Nanobody substitutions against an Rrf2 family transcriptional regulator

The target is an Rrf2 family transcriptional regulator, or possibly one domain of it: MLKLTKRTEYGLIALMHLADRGGEVLSVRSIGEYYSMPQRLLAQTLQDLSHSGLVQSQRGAGGGYSLAQAPNAITIGAVVQAL

The starting nanobody, numbered sequentially along its chain, is: QVQLVESGGGLVQAGGSLRLSCAASGLTSGRWLVAWFRRAPGKEREFVAAILADGDLTYYADSVKGRFTISRDHAKNTVSLQMNSLRPEDTAVYYCAAKGLSYYTLGQLFTDYDYWGQGTRVTVSA

Modelled complex:
Amino acid sequence: MLKLTKRTEYGLIALMHLADRGGEVLSVRSIGEYYSMPQRLLAQTLQDLSHSGLVQSQRGAGGGYSLAQAPNAITIGAVVQAL
Amino acid sequence: QVQLVESGGGLVQAGGSLRLSCAASGLTSGRWLVAWFRRAPGKEREFVAAILADGDLTYYADSVKGRFTISRDHAKNTVSLQMNSLRPEDTAVYYCAAKGLSYYTLGQLFTDYDYWGQGTRVTVSA
Repeated sequence: MLKLTKRTEYGLIALMHLADRGGEVLSVRSIGEYYSMPQRLLAQTLQDLSHSGLVQSQRGAGGGYSLAQAPNAITIGAVVQAL
Repeated sequence: QVQLVESGGGLVQAGGSLRLSCAASGLTSGRWLVAWFRRAPGKEREFVAAILADGDLTYYADSVKGRFTISRDHAKNTVSLQMNSLRPEDTAVYYCAAKGLSYYTLGQLFTDYDYWGQGTRVTVSA
């Protein structure tokens, strides 16, 4: 049985949010405010997902993230492993 | 044999609340993704909310976030959708859907469900 940490839960929600937006670039602040997530934990979580190749960061004011792979290529298992 | 039966639909005034239930039978032990979808008159079926089988993770469409709550009763093998602050645009037939997976992707959370209920009608009057 898969048991999720809060970090993993927030990461999955963030990824689903990005997938639902069709690969748009979204800031840590916008995602965190939308889901009422701790901004620092979310930022760290997205950085870890970036290092694992699941999201990609974009330069600019405030920064932002988008999916690095198609949603059908991102397994739940890969997300859990990355975090 | 998997069967999903929705209940709880009806007529409600705008601003009101309604709770839908999805009774699932034939689901074996394992990991299940259960979701609610809806189809408004003249529109395509759209995703509403999803819950993982263990109940630890939920996800909502933008249009219902903050108003609807999906939950699971493990003892009764039911999944409920509590709908608050209802609006006329929430009028639709609501469907429960399930996918029994050993493993799945993010894309599968929104499409390609294997089992569907018959639907329960929700009408929200002005």

All structures and outcomes here are a model's predictions, plausible but not measured.

How does predicted binding shift, if at all, with the binder substitutions Leu57Phe and Tyr104Ala? It shifts sharply upward, and this variant becomes the incumbent. In CDR2, Phe57 rests on the target's helical Leu12, Ile13 and Met16, as leucine does, and may cover that hydrophobic patch more fully. In CDR3, Ala104 gives up tyrosine's packing against target Ile76 but keeps the backbone hydrogen bond to it. New contacts also appear elsewhere, including binder Phe110 against target Met16. Neither substitution can be credited alone.

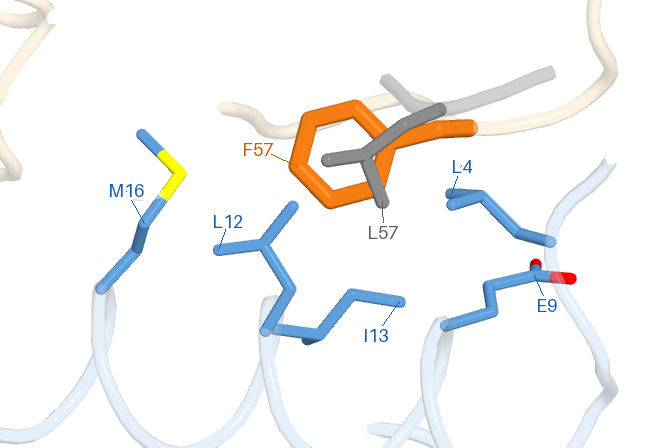
Leu57Phe beside target Leu4, Glu9, Leu12, Ile13 and Met16, with the old side chain gray, the new one orange and target residues blue. Only one of the repeated predictions is pictured each time, with dashes for its possible hydrogen bonds; the discussion ignores those that don't recur across predictions.

Is Ser29Gly bad news for binding? No, good news: predicted binding rises, and the substitution is carried forward. Neither serine nor glycine at this CDR1 position makes lasting contact with the target, so the contacts do not explain the gain.

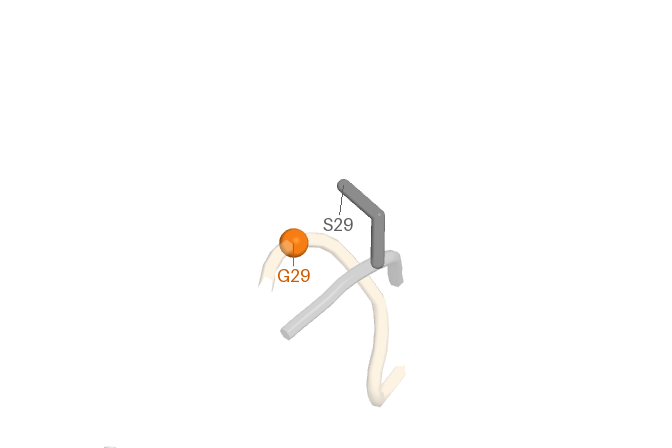
Ser29Gly, with no target residue close enough to draw.

If we swap in Gly107Leu and Phe110Ile, does the binder hold on any differently? Yes, it is predicted to lose much of its hold. In the incumbent's CDR3, Gly107 forms a backbone hydrogen bond with target Pro71, and Phe110 lies against target Met16 and Asp20. The variant cannot be placed reliably. Leucine may crowd the loop, or isoleucine may replace the ring poorly.

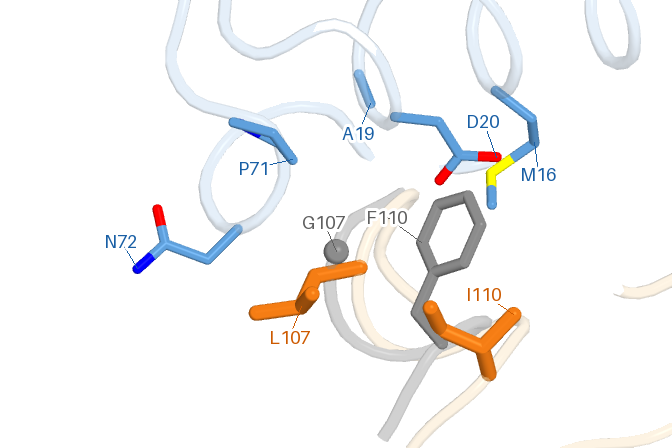
Gly107Leu and Phe110Ile near target Met16, Ala19, Asp20, Pro71 and Asn72.

Does Arg31Thr make the binder stickier? No, it is modelled as about equally sticky, so the incumbent stays. Arg31 in CDR1 touches target Met1, Lys3 and Leu4 and hydrogen-bonds to the backbone of target Leu2. Threonine only leans on Leu2, which suggests that arginine's wider reach adds little.

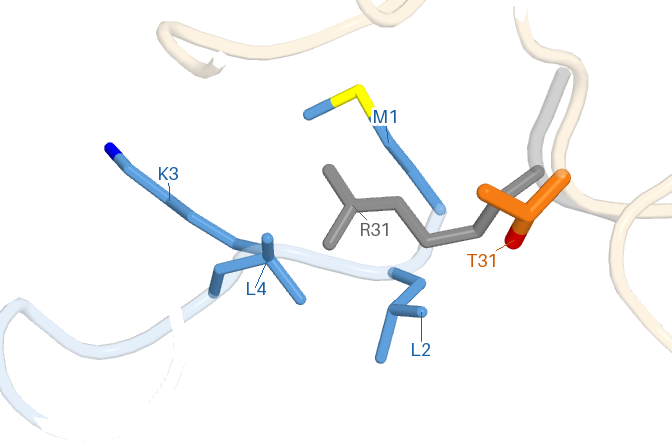
Arg31Thr beside target Met1, Leu2, Lys3 and Leu4.

In what direction, if any, would Arg31Gly with Asp56Asn move binding? Predicted binding stays roughly put, and neither is kept. Binder Gly31 merely grazes target Leu2, giving up arginine's other contacts. In CDR2, residue 56 only brushes target Glu9 in either form, which may be why removing its negative charge brings no evident benefit.

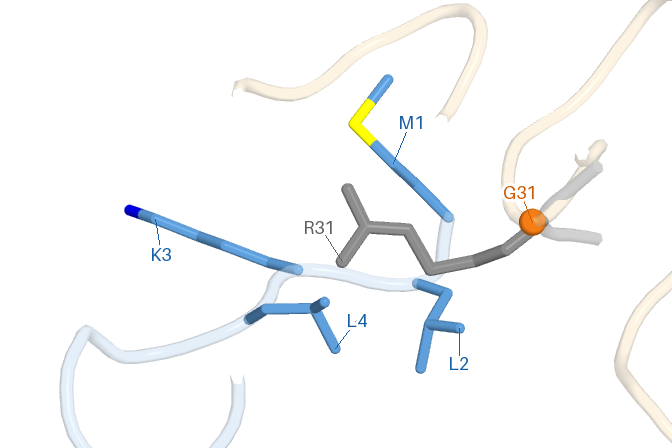
Arg31Gly beside target Met1, Leu2, Lys3 and Leu4.

How does binding shift, if at all, with Tyr59Phe and Ala104Ser? It is predicted to shift far downward. The incumbent's Tyr59, in CDR2, sits against target Ile13, Met16, His17 and Tyr35 and hydrogen-bonds to target Asp20 and the Met16 backbone. Binder Ala104 bonds to target Ile76 through its backbone. Losing tyrosine's hydroxyl is a plausible cause, but the variant has no dependable pose, and serine may contribute.

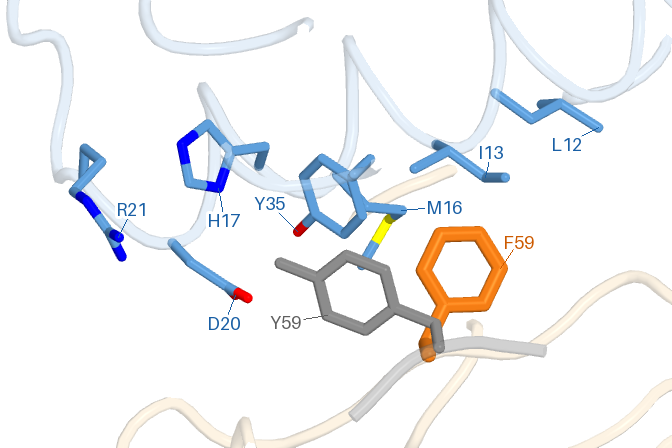
Tyr59Phe among target Ile13, Met16, His17, Asp20 and Tyr35.

Is Asp56Glu with Leu106Tyr bad news for binding? Yes, predicted binding suffers badly, and no reliable complex emerges. While binder Asp56 hardly reaches target Glu9, Leu106 in CDR3 nestles among target Leu15, Met16, Ala19, Leu67, Pro71 and Ile74, with backbone hydrogen bonds to Pro71 and Ile74. Tyrosine is probably too bulky for this hydrophobic pocket, although its effect is not isolated.

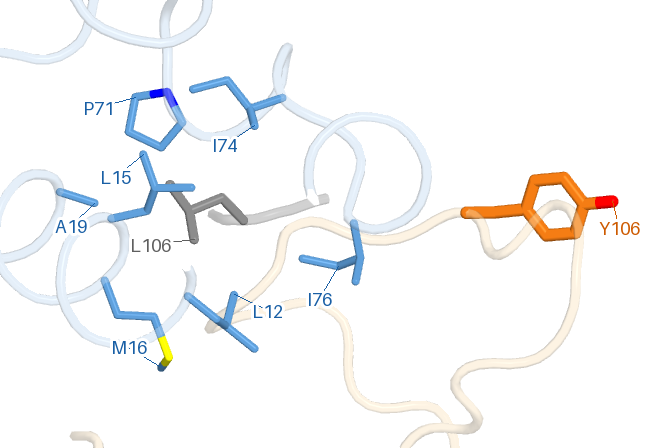
Leu106Tyr laid onto the incumbent's pose, near target Leu15, Met16, Ala19, Pro71 and Ile74.

If we swap in Leu101Phe and Phe110Arg, does the binder hold on any differently? Yes, its modelled hold is far weaker. In CDR3, Phe101 presses on target Ile76, which leucine only skims. Arg110 trades the ring's packing against target Met16 and Asp20 for a salt bridge to Asp20, and binder Tyr59 loses its contact with target His17 and its bond to the Met16 backbone. The new charge pairing may not repay these losses.

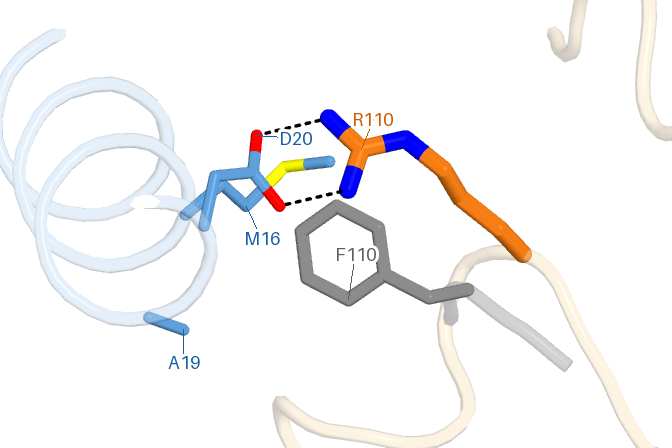
Phe110Arg beside target Met16, Ala19 and Asp20.

Do Lys99Ile and Gly100Asp make the binder stickier? Yes, it is predicted to be stickier, and both join the incumbent. Neither CDR3 position touches the target steadily, before or after. Neighboring Leu101 now settles against target Ile76, while binder Arg31 leaves target Lys3, so the pair may act indirectly through the loop's shape.

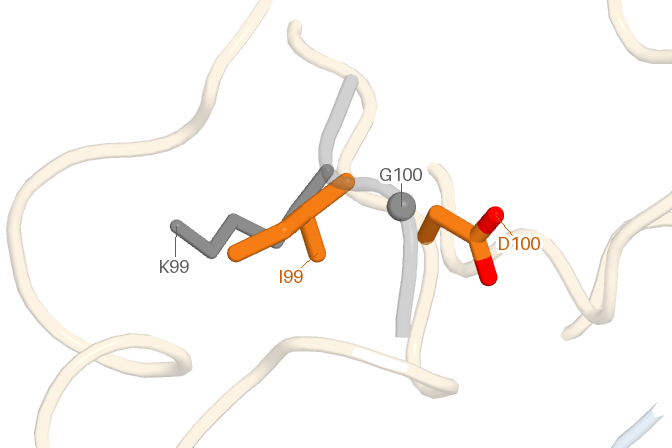
Lys99Ile and Gly100Asp, with no target residue close enough to draw.

In what direction, if any, would Phe57Arg with Leu106Asn move binding? Steeply downward, by prediction, leaving no trustworthy pose. The incumbent's Phe57 covers target Glu9, Leu12, Ile13 and Met16, and its Leu106 fills the pocket between target Met16 and Ile74. Charged or polar side chains probably suit these largely hydrophobic sites poorly, though the damage cannot be apportioned.

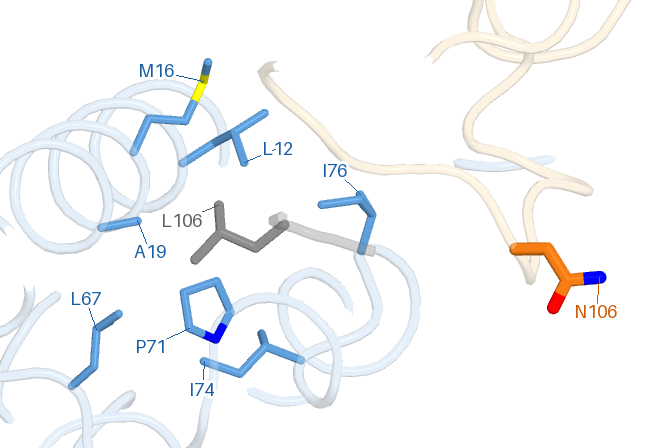
Leu106Asn laid onto the incumbent's pose, near target Met16, Ala19, Leu67, Pro71 and Ile74.

Is Arg31Lys bad news for binding? No, the prediction is neutral news, and arginine stays. Both side chains are long and positively charged, and both lie against target Leu2 and Leu4.

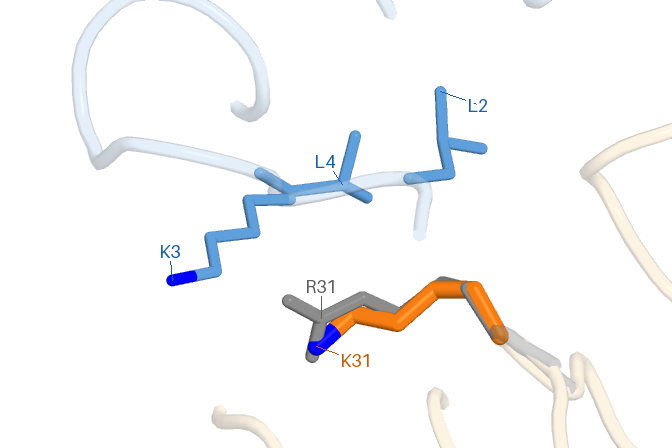
Arg31Lys beside target Leu2, Lys3 and Leu4.

If we swap in Leu101Ala and Ala104Lys, does the binder hold on any differently? Yes, it is expected to lose hold. Binder Leu101 contacts target Leu2 and Ile76, whereas the shorter alanine scarcely reaches Ile76. Lys104 preserves the backbone bond to Ile76. Lost hydrophobic packing is a reasonable explanation, but a cost from lysine cannot be excluded.

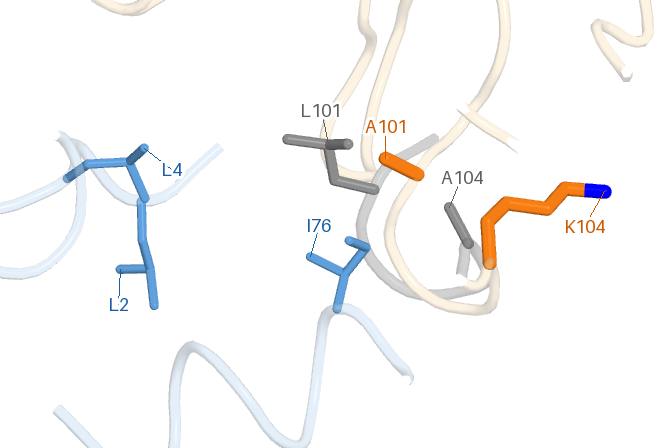
Leu101Ala and Ala104Lys near target Leu2, Leu4 and Ile76.

Does Phe57Ile make the binder stickier? No, it is modelled as less sticky. Isoleucine keeps the ring's contacts with target Glu9 and Ile13 but loses Leu12 and Met16. Hydrophobicity alone seems insufficient here, as the side chain apparently must also span the helix face.

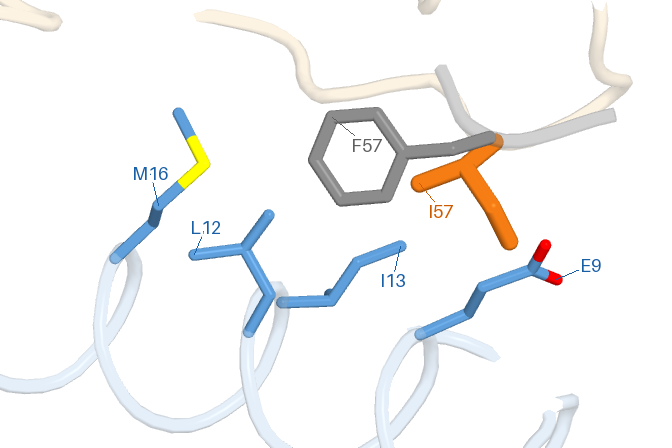
Phe57Ile beside target Glu9, Leu12, Ile13 and Met16.

In what direction, if any, would Arg31Asp move binding? In no clear direction: predicted binding stays put, as does the incumbent. Arginine's contacts with target Leu2 and Leu4 give way to contacts with Met1 and Leu2 and a hydrogen bond to the Leu2 backbone. Even reversed charge is tolerated, perhaps because this end of the target can adjust.

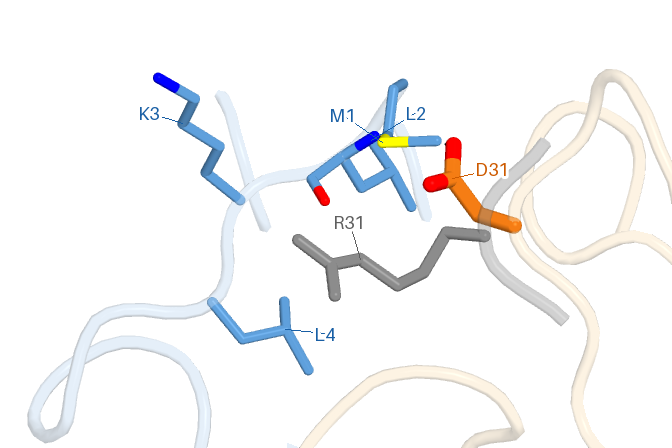
Arg31Asp beside target Met1, Leu2, Lys3 and Leu4.

How does binding shift, if at all, with Tyr59Leu and Phe110Met? Computed binding shifts sharply downward. Leu59 still meets target Met16 and Tyr35, but lacks tyrosine's contacts with Ile13 and His17 and its hydrogen bonds to Asp20 and Tyr35. Met110 retains target Met16 but loses Asp20, and binder Phe57 also slips off Met16. Removing both rings appears to loosen the whole patch.

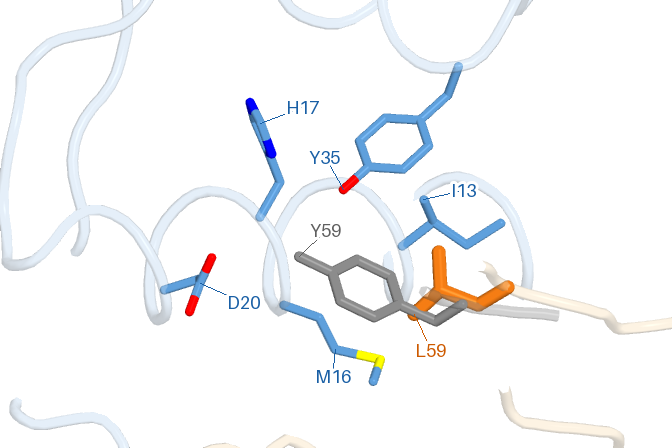
Tyr59Leu among target Ile13, Met16, His17, Asp20 and Tyr35.

Is Ser102Phe bad news for binding? No, it is neutral news in the model, and the incumbent stands. Serine at this CDR3 position just grazes target Leu2, while phenylalanine reaches target Leu4, Ile76 and Val80. Binder Leu101 gains target Leu12, and binder Arg31 loses target Leu2. Added contact evidently does not guarantee improvement.

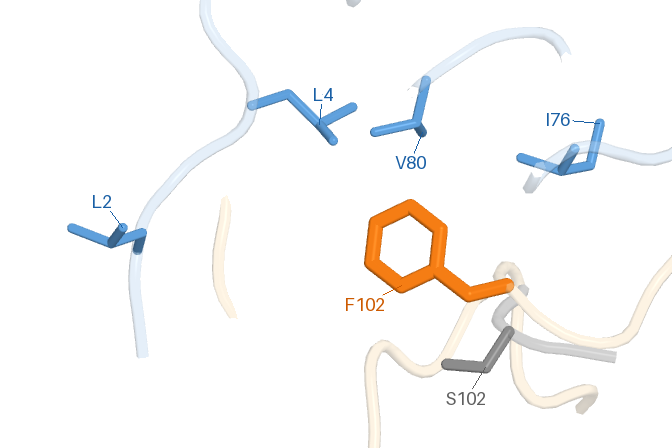
Ser102Phe near target Leu2, Leu4, Ile76 and Val80.

The best design, predicted to bind far better than the start, carries Ser29Gly, Leu57Phe, Lys99Ile, Gly100Asp and Tyr104Ala: QVQLVESGGGLVQAGGSLRLSCAASGLTGGRWLVAWFRRAPGKEREFVAAILADGDFTYYADSVKGRFTISRDHAKNTVSLQMNSLRPEDTAVYYCAAIDLSYATLGQLFTDYDYWGQGTRVTVSA

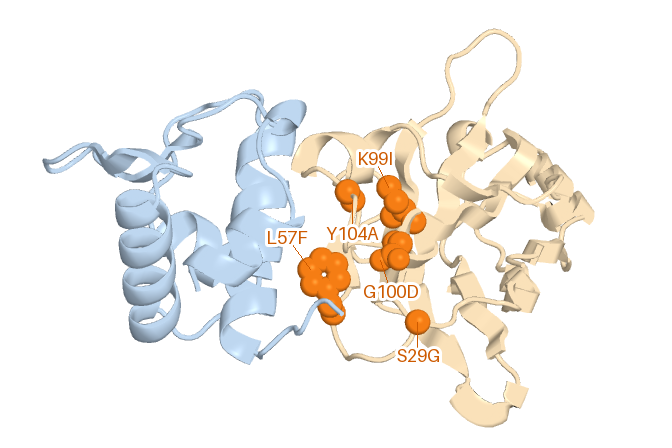
The whole final complex, with the target pale blue, the binder pale orange and side chains that differ from the start as orange spheres.

The predictions favor a binder that surrounds target Met16 with aromatic and hydrophobic side chains: Phe57 across the helix, Tyr59 with its hydrogen-bonding hydroxyl, Phe110 alongside, and Leu106 in the adjoining pocket. Binder Ala104, Leu106 and Gly107 supply backbone bonds to the target stretch from Pro71 to Ile76, with Leu101 adding hydrophobic cover. In the framework, Asp62 pairs with target Arg21 and Lys65 lies against target Tyr34 and Tyr35, though neither is varied.

The predictions also favor binder Gly29 and the Ile99 and Asp100 pair despite their lack of direct contact, while position 31 accepts varied chemistry and position 102 takes serine or phenylalanine. They disfavor isoleucine at 57 and, on the less certain evidence of paired substitutions, charge at 57, replacing Tyr59 or Phe110, bulky or polar residues at 106, enlarging Gly107 and shortening Leu101.